# Designing a minibinder for a ketosteroid isomerase homolog

The target is a ketosteroid isomerase homolog from Ekhidna.

Target sequence: MRFFIILLLSFACATQPERTFSEQDKSSINQIRENYVSGWLARDSETILGLFSKDATIIPDGMSPINGLKAIEGYWFPNDSSSTTIHSYEVELLDLAGTETMAYSLEKGTLNFTYTKGDFTMTKSSTSHASTIYQKGNDGSWKIISRMWTQLK

Starting binder: GITLESVYKELVEAAIETAEKYKGLSAEEAYKKVKERLDEIVSDAYDEIFYDPESEMTGLEKRKLFLEILDKRSEILKKVREYLEKLEGLK

A model of the two together, with the target as the first chain:
Amino acid sequence: MRFFIILLLSFACATQPERTFSEQDKSSINQIRENYVSGWLARDSETILGLFSKDATIIPDGMSPINGLKAIEGYWFPNDSSSTTIHSYEVELLDLAGTETMAYSLEKGTLNFTYTKGDFTMTKSSTSHASTIYQKGNDGSWKIISRMWTQLK
Amino acid sequence: GITLESVYKELVEAAIETAEKYKGLSAEEAYKKVKERLDEIVSDAYDEIFYDPESEMTGLEKRKLFLEILDKRSEILKKVREYLEKLEGLK
């Protein structure tokens, strides 16, 4: 009797892990975070708004949601002769996690700014925590879909 | 809570008090003192409006209130300048 040795192809049992939040995905989101800060320091509305999806929502401290990029633009860059100059904007990343298609960040930001409207001016320093949700679009680009923050003082 | 009426009253009272305190200065110098004081009050009102965790105002209501306060500040400062310039002409 000849025994045939059957070669078993052992598939290393891979329940394929969920498609994960890659280093490239983290780098893309960190670039968004950097462009958000640099955009504000430069008062570059095109760069700031370009980080957001068309249907994005922001929720400023103590405010109702502001829905959609046009409403967000009107809120941040009103055509009313007011302006804001950011003197410093320091951000600490507290958490960054996600999947291949969705991510969130938690940040602590300290901001020094001057608001001007007409001959009125004021300079404020504020600290906030921001929670941001990101989504990867069909083109592989990441966008902010929701950003909410609370003010410490 | 903070209201347009409460801030307006504070701005008027501060304008009168500050103009009297600095009546010995030129109209230009006294005006700068009044403006500085009123701008401090408006800056503090911003914090009371926007950084009140117990506020029931919507964000649009908060923005409207702050802009109305700025309008009232401008109204008061115009009257203060007119008053101080008239007073200087009597000196």

All structures and binding effects described here come from computation rather than measurement.

## Helices 2 and 3 around the target's Phe120

Is predicted binding weaker or stronger with the binder's Arg63 to His and Phe66 to Lys? Much weaker, so the starting design remains the current lead. On helix 3, Arg63 forms a salt bridge with target Asp80, and Phe66 rests against target Phe120 and Met122. The mutant cannot be placed reliably. A charge in that nonpolar patch may be costly, but neither substitution is tested alone.

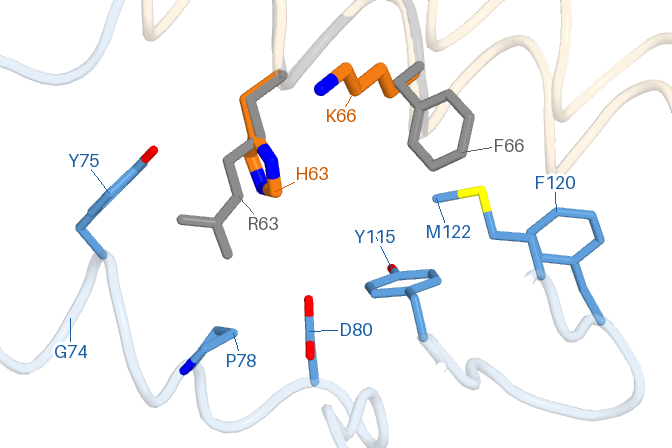
Arg63 to His and Phe66 to Lys, overlaid on the earlier pose, with old side chains gray, new ones orange, and target residues including Asp80, Phe120 and Met122 blue. These views use one predicted model apiece and draw its polar contacts as dashes; some don't hold up in repeat predictions, and the text doesn't count them.

What would you expect Asp39 to Val and Asp47 to Arg, on the binder's helix 2, to do to binding? Probably weaken it greatly. Asp39 lies against target Phe120, and Asp47 pairs with target Lys124. No dependable bound structure emerges, though arginine would plausibly repel the lysine that aspartate attracts.

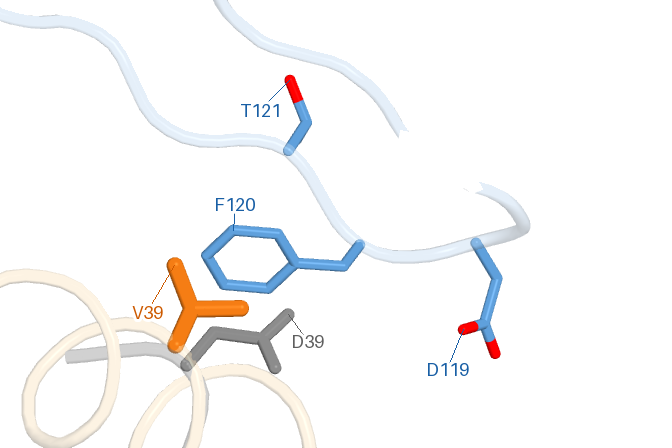
Asp39 to Val, overlaid on the earlier pose beside target Asp119, Phe120 and Thr121.

Do Lys35 to Tyr and Ser43 to Asp, on the binder's helix 2, raise, lower or preserve predicted binding? They lower it. Tyr35 keeps the hydrogen bond to the backbone of target Asp119 but loses lysine's packing there. Asp43 keeps a backbone hydrogen bond to target Lys124 and replaces serine's side-chain bond with a salt bridge, so adding a charge pair does not guarantee a gain.

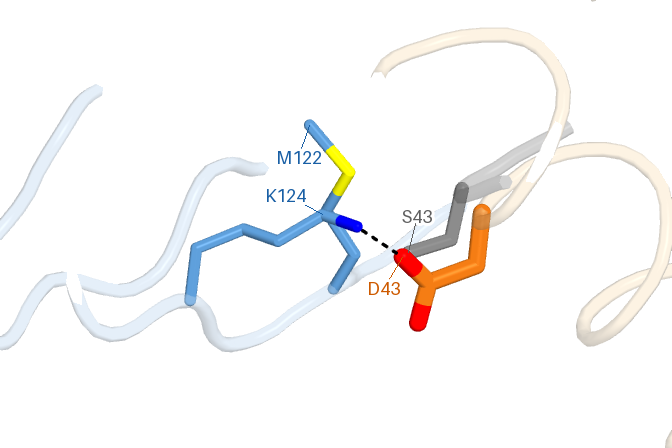
Ser43 to Asp, with target Met122 and Lys124.

Weaker or stronger: the binder with Lys35 to Arg and Ser43 to Tyr? Weaker, by prediction. Arg35 only grazes target Asp119. Tyr43 trades the bonds to target Lys124 for contact with target Phe120 and Met122 and a hydrogen bond to the backbone of Thr121. Binder Arg63 gains a bond to target Tyr75's backbone, while binder Phe66 loses target Met122. The new contacts apparently do not repay the losses.

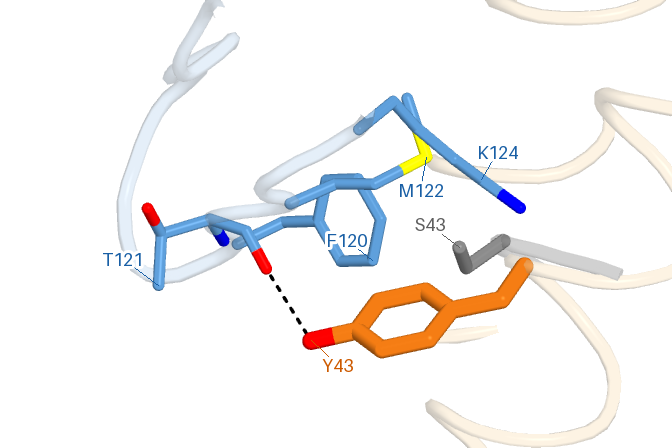
Ser43 to Tyr, with target Phe120, Thr121, Met122 and Lys124.

How would you expect the binder's Lys35 to Asn and Leu70 to Ala to affect binding, if at all? They probably weaken it sharply. Lys35 holds target Asp119, and Leu70, on helix 3, leans on target Phe120. The mutant's placement is uncertain, but the shorter side chains may fail to reach those partners.

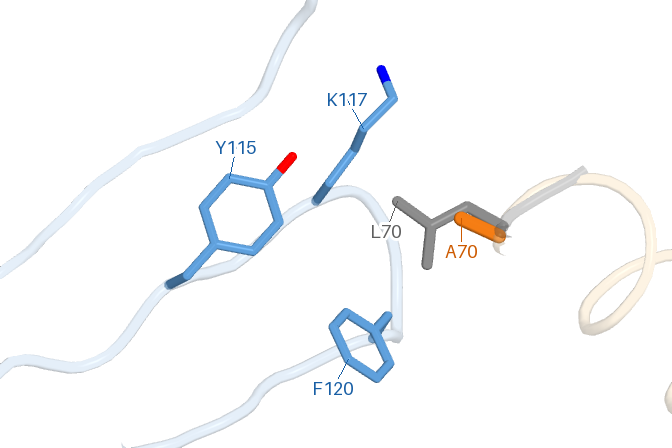
Leu70 to Ala, overlaid on the earlier pose near target Tyr115, Lys117 and Phe120.

Is computed binding raised, lowered or preserved by the binder's Lys35 to Tyr and Phe50 to Ala? Lowered greatly. Tyr35 again keeps only its hydrogen bond to target Asp119. Position 50, on helix 2, merely brushes target Asp61 before and after, so the contacts do not explain the size of the drop. Phe50 might support the binder's own fold.

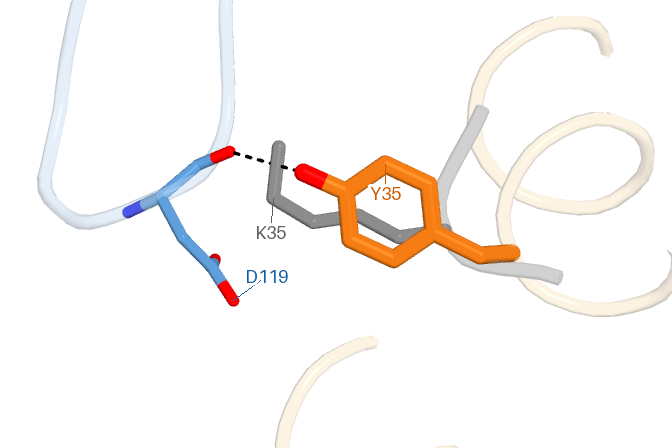
Lys35 to Tyr, with target Asp119.

Weaker or stronger: the binder with Lys62 to Leu and Leu70 to Phe, both on helix 3? Neither, as predicted binding is about the same. Position 62 has no lasting target contact in either form. Phe70 keeps target Phe120 and also reaches target Lys117, while binder Leu60 settles against target Met63. The added contact brings no clear benefit, and the mutant is not kept.

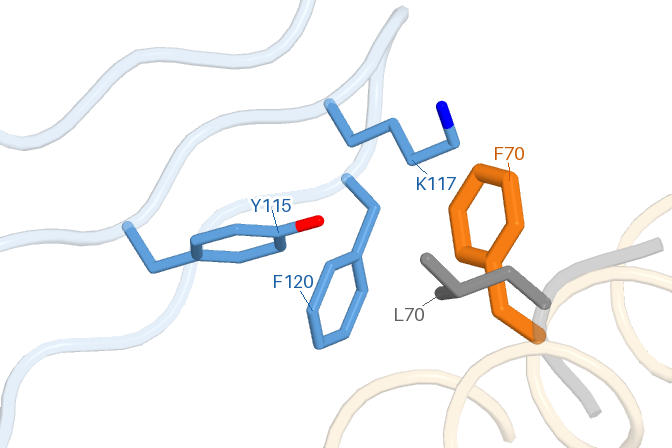
Leu70 to Phe, with target Tyr115, Lys117 and Phe120.

What, if anything, would you expect the binder's Lys62 to Leu and Leu67 to Val to do to binding? Probably next to nothing. Leu62 again finds no steady partner, and the shorter Val67, on helix 3, gives up most of leucine's contact with target Lys117. That contact seems dispensable.

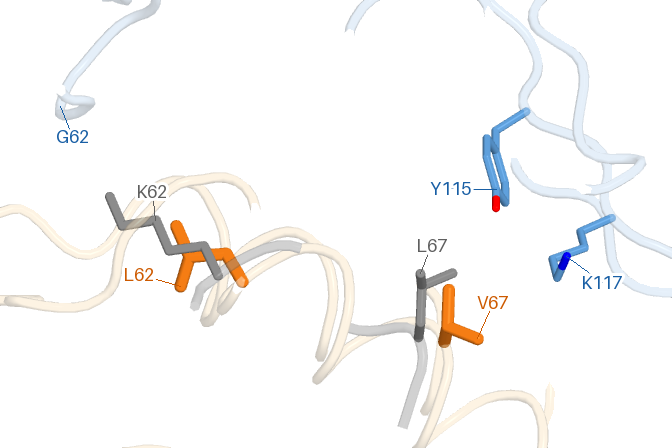
Leu67 to Val and Lys62 to Leu, with target Gly62, Tyr115 and Lys117.

Do the binder's Lys35 to Leu and Leu70 to Tyr raise, lower or preserve modelled binding? They lower it. Leu35 cannot make lysine's hydrogen bond and hardly meets target Asp119. Tyr70 keeps target Phe120, lies against target Lys117 and bonds to its backbone. Since a ring appears tolerated at position 70, losing Lys35 is the likelier cause, though the hydroxyl could contribute.

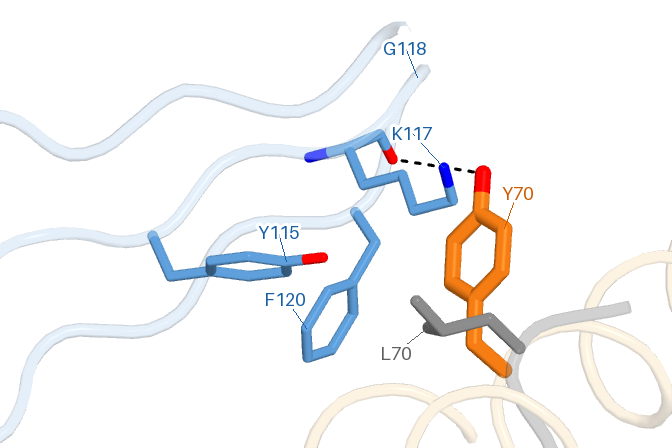
Leu70 to Tyr, with target Tyr115, Lys117 and Phe120.

Weaker or stronger: the binder with Asp39 to Arg and Val42 to Tyr? Far weaker, according to the prediction. Both original residues sit on helix 2 against target Phe120. The larger replacements may crowd that ring, but there is no trustworthy model of the complex to confirm it.

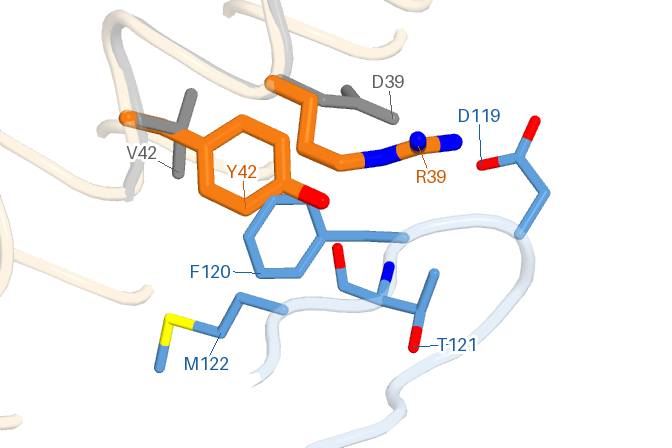
Asp39 to Arg and Val42 to Tyr, overlaid on the earlier pose near target Asp119, Phe120 and Met122.

## The start of helix 3 and the neighbouring helix 2

What effect on binding would you expect from the binder's Val42 to Met and Arg63 to Ala? Probably a weakening. Met42 touches target Phe120 as valine does, while Ala63 loses the salt bridge to target Asp80 and gains nothing. Either the vacated space or methionine's extra bulk could be responsible. The starting design is still the current lead.

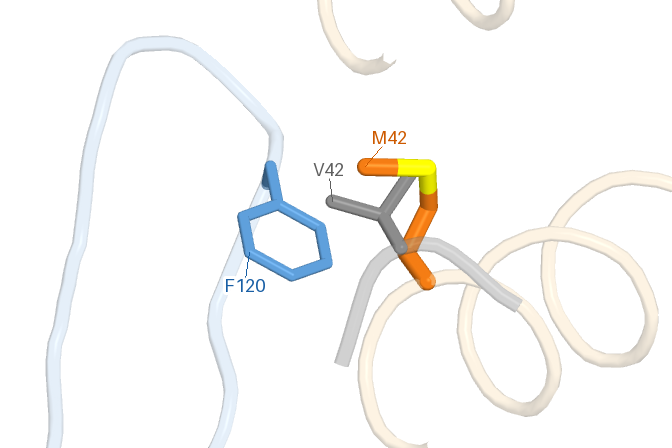
Val42 to Met, with target Phe120.

Do the binder's Leu60 to Glu and Arg63 to Met raise, lower or preserve predicted binding? They raise it greatly, and this mutant becomes the current lead. Where Leu60 only skims target Met63, Glu60 rests against it and hydrogen-bonds to the backbone of target Ser64. The binder's new Met63 gives up the salt bridge to target Asp80 and nestles against the target's Met63 and Tyr75. A flexible nonpolar chain beside a hydrogen-bond acceptor seems to suit this patch, though the credit cannot be divided.

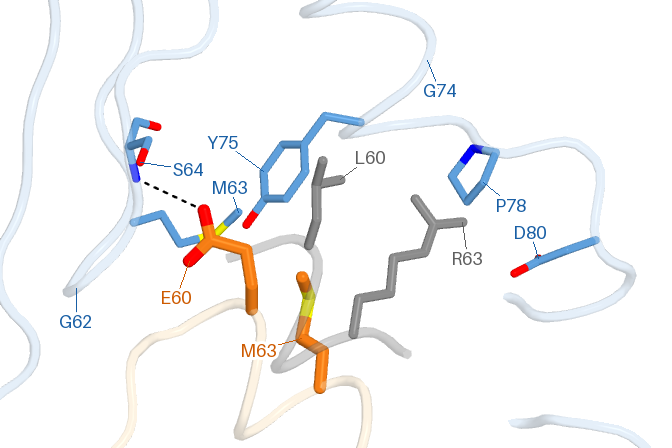
Arg63 to Met and Leu60 to Glu, with target Met63, Ser64, Tyr75 and Asp80.

Weaker or stronger: the current lead with Tyr46 to Phe and Glu60 to Gly? Much weaker, as computed. On helix 2, Phe46 retains tyrosine's contacts with target Met122 and Lys124. Gly60 loses the bond to target Ser64 and most contact with target Met63, and binder Met63 also parts from target Met63 and Tyr75. Glu60 may anchor this whole patch, although Tyr46's hydroxyl could matter too.

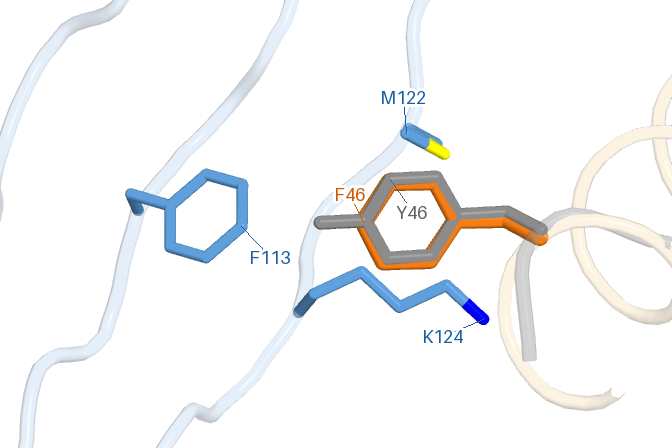
Tyr46 to Phe, with target Phe113, Met122 and Lys124.

## Along the target's strands

What would you expect the binder's Tyr51 to Leu and Leu67 to Tyr to do to binding? Probably strengthen it, and both substitutions join the current lead. Tyr51, on helix 2, bonds to the backbone of target Ser125 and lies against target Gln151, whereas Leu51 only brushes target Gln151, Leu152 and Lys153. Tyr67 exchanges leucine's contact with target Lys117 for a light touch on target Tyr115. These sparser contacts do not explain the gain.

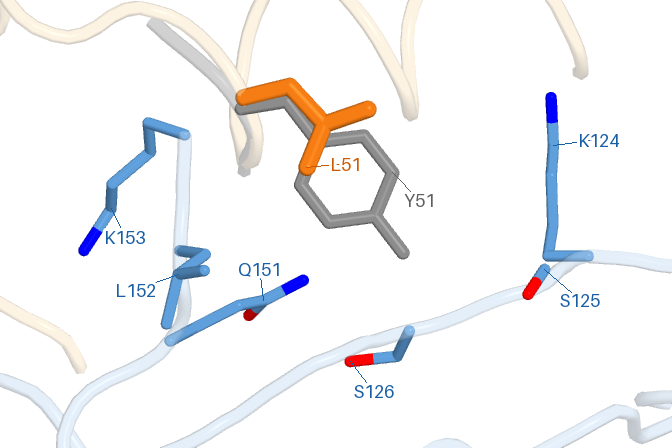
Tyr51 to Leu, with target Ser125, Gln151, Leu152 and Lys153.

Is modelled binding raised, lowered or preserved by the binder's Asp47 to Trp and Met63 to Trp? Lowered sharply. Trp47 lies against target Lys124 and Ser125 but forfeits the salt bridge, and Trp63 scarcely reaches target Met63 and Tyr75. Binder Glu60 gains a bond to target Ser64, and binder Tyr67 meets target Lys117. Even so, bulk seems a poor replacement for matched charge and methionine's fit.

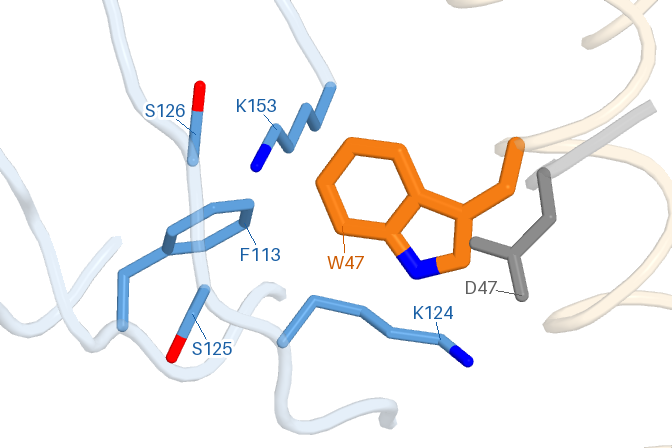
Asp47 to Trp, with target Phe113, Lys124 and Ser125.

Weaker or stronger: the binder with Glu60 to Lys and Phe66 to Met? Far weaker, by prediction. Lys60 loses the bond to target Ser64 and most contact with target Met63, perhaps because its charged amine cannot accept a hydrogen bond. Met66 fails to hold target Phe120 and Met122 as the ring does. Binder Tyr67 again picks up target Lys117 without rescuing the mutant.

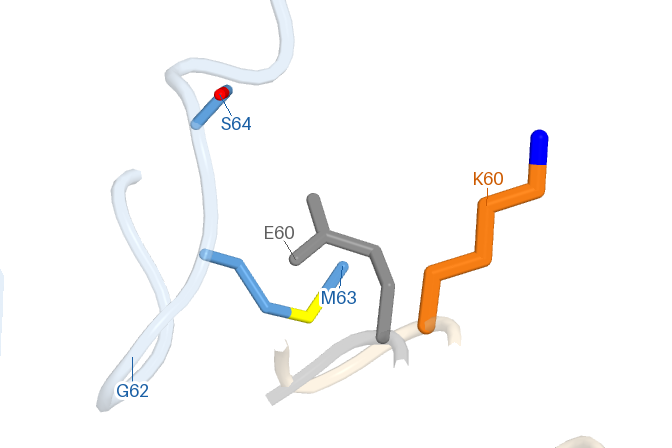
Glu60 to Lys, with target Gly62, Met63 and Ser64.

## Beside the target's Asp119 and Phe120

How would you expect Leu70 to Val and Arg73 to Lys, on the binder's helix 3, to affect binding? They probably weaken it. Both positions still touch target Phe120, Lys73 keeps the salt bridge to target Asp119, and binder Ser74 adds a hydrogen bond to that aspartate. The contacts leave the loss unexplained, though smaller side chains may enclose the ring less snugly.

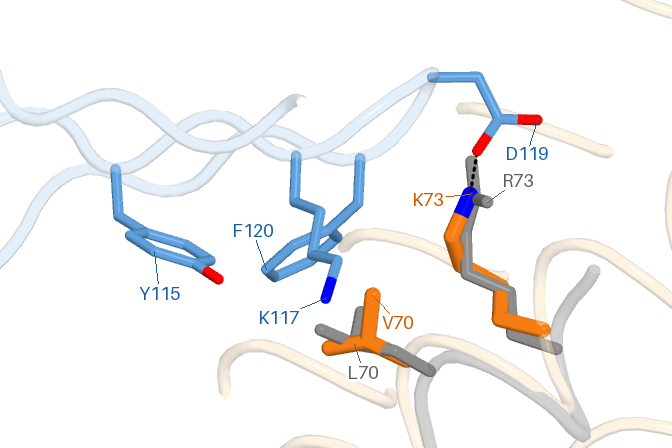
Arg73 to Lys and Leu70 to Val, with target Lys117, Asp119 and Phe120.

Do the binder's Asp39 to Ile and Phe66 to Ile raise, lower or preserve computed binding? They lower it greatly. Asp39 and Phe66 both flank target Phe120, and Phe66 also covers target Met122. The mutant has no reliable bound arrangement. Branched isoleucine may fit poorly where a small polar residue or a flat ring sits.

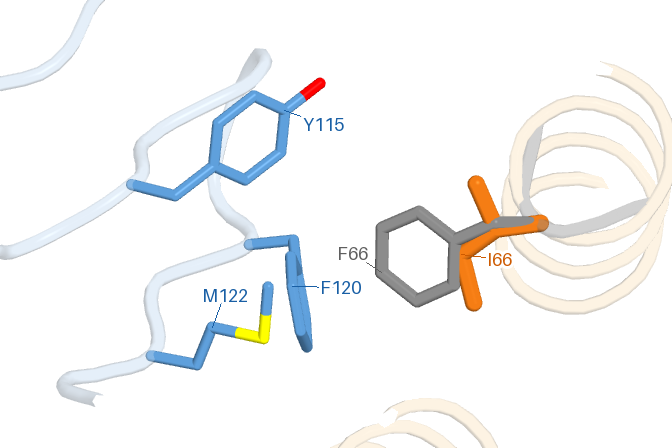
Phe66 to Ile, overlaid on the earlier pose near target Tyr115, Phe120 and Met122.

## What this target wants from a binder

The best design carries Tyr51 to Leu, Leu60 to Glu, Arg63 to Met and Leu67 to Tyr, and is predicted to bind far better than the starting design.

Final binder: GITLESVYKELVEAAIETAEKYKGLSAEEAYKKVKERLDEIVSDAYDEIFLDPESEMTGEEKMKLFYEILDKRSEILKKVREYLEKLEGLK

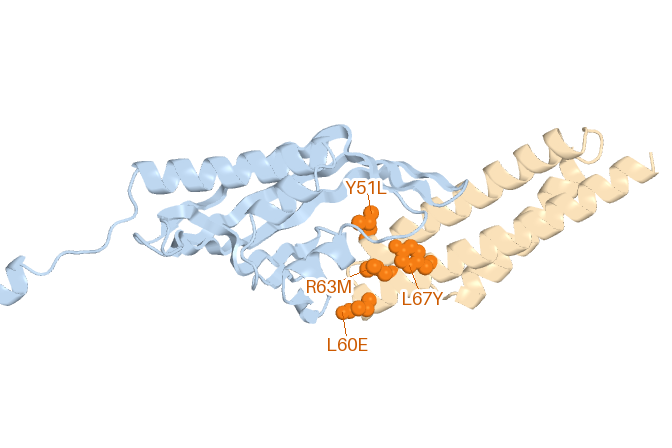
The whole final complex, with the target pale blue, the binder pale orange and side chains that differ from the start as orange spheres.

The predictions favor a close fit around target Phe120, supplied by binder Asp39, Val42, Phe66, Leu70 and Arg73, with the rings of binder Tyr46 and Phe66 covering target Met122. Complementary polar groups border this core: binder Lys35 and Arg73 hold target Asp119, while binder Ser43 and Asp47 hold target Lys124.

The largest predicted gain comes from pairing an acceptor for target Ser64's backbone, binder Glu60, with a flexible nonpolar side chain, binder Met63, against target Met63 and Tyr75. Binder Leu51 and Tyr67 are favored together for unclear reasons. Leucine at binder position 62 appears tolerated, as do valine at 67 and phenylalanine at 70.

Because substitutions come in pairs, warnings about single positions are inferences. In the binder, the predictions disfavor replacing Lys35, Asp39, Ser43, Asp47 or Glu60, enlarging Val42, removing the ring of Phe50 or Phe66, shrinking Leu70, and putting either a tiny or a very bulky side chain at position 63.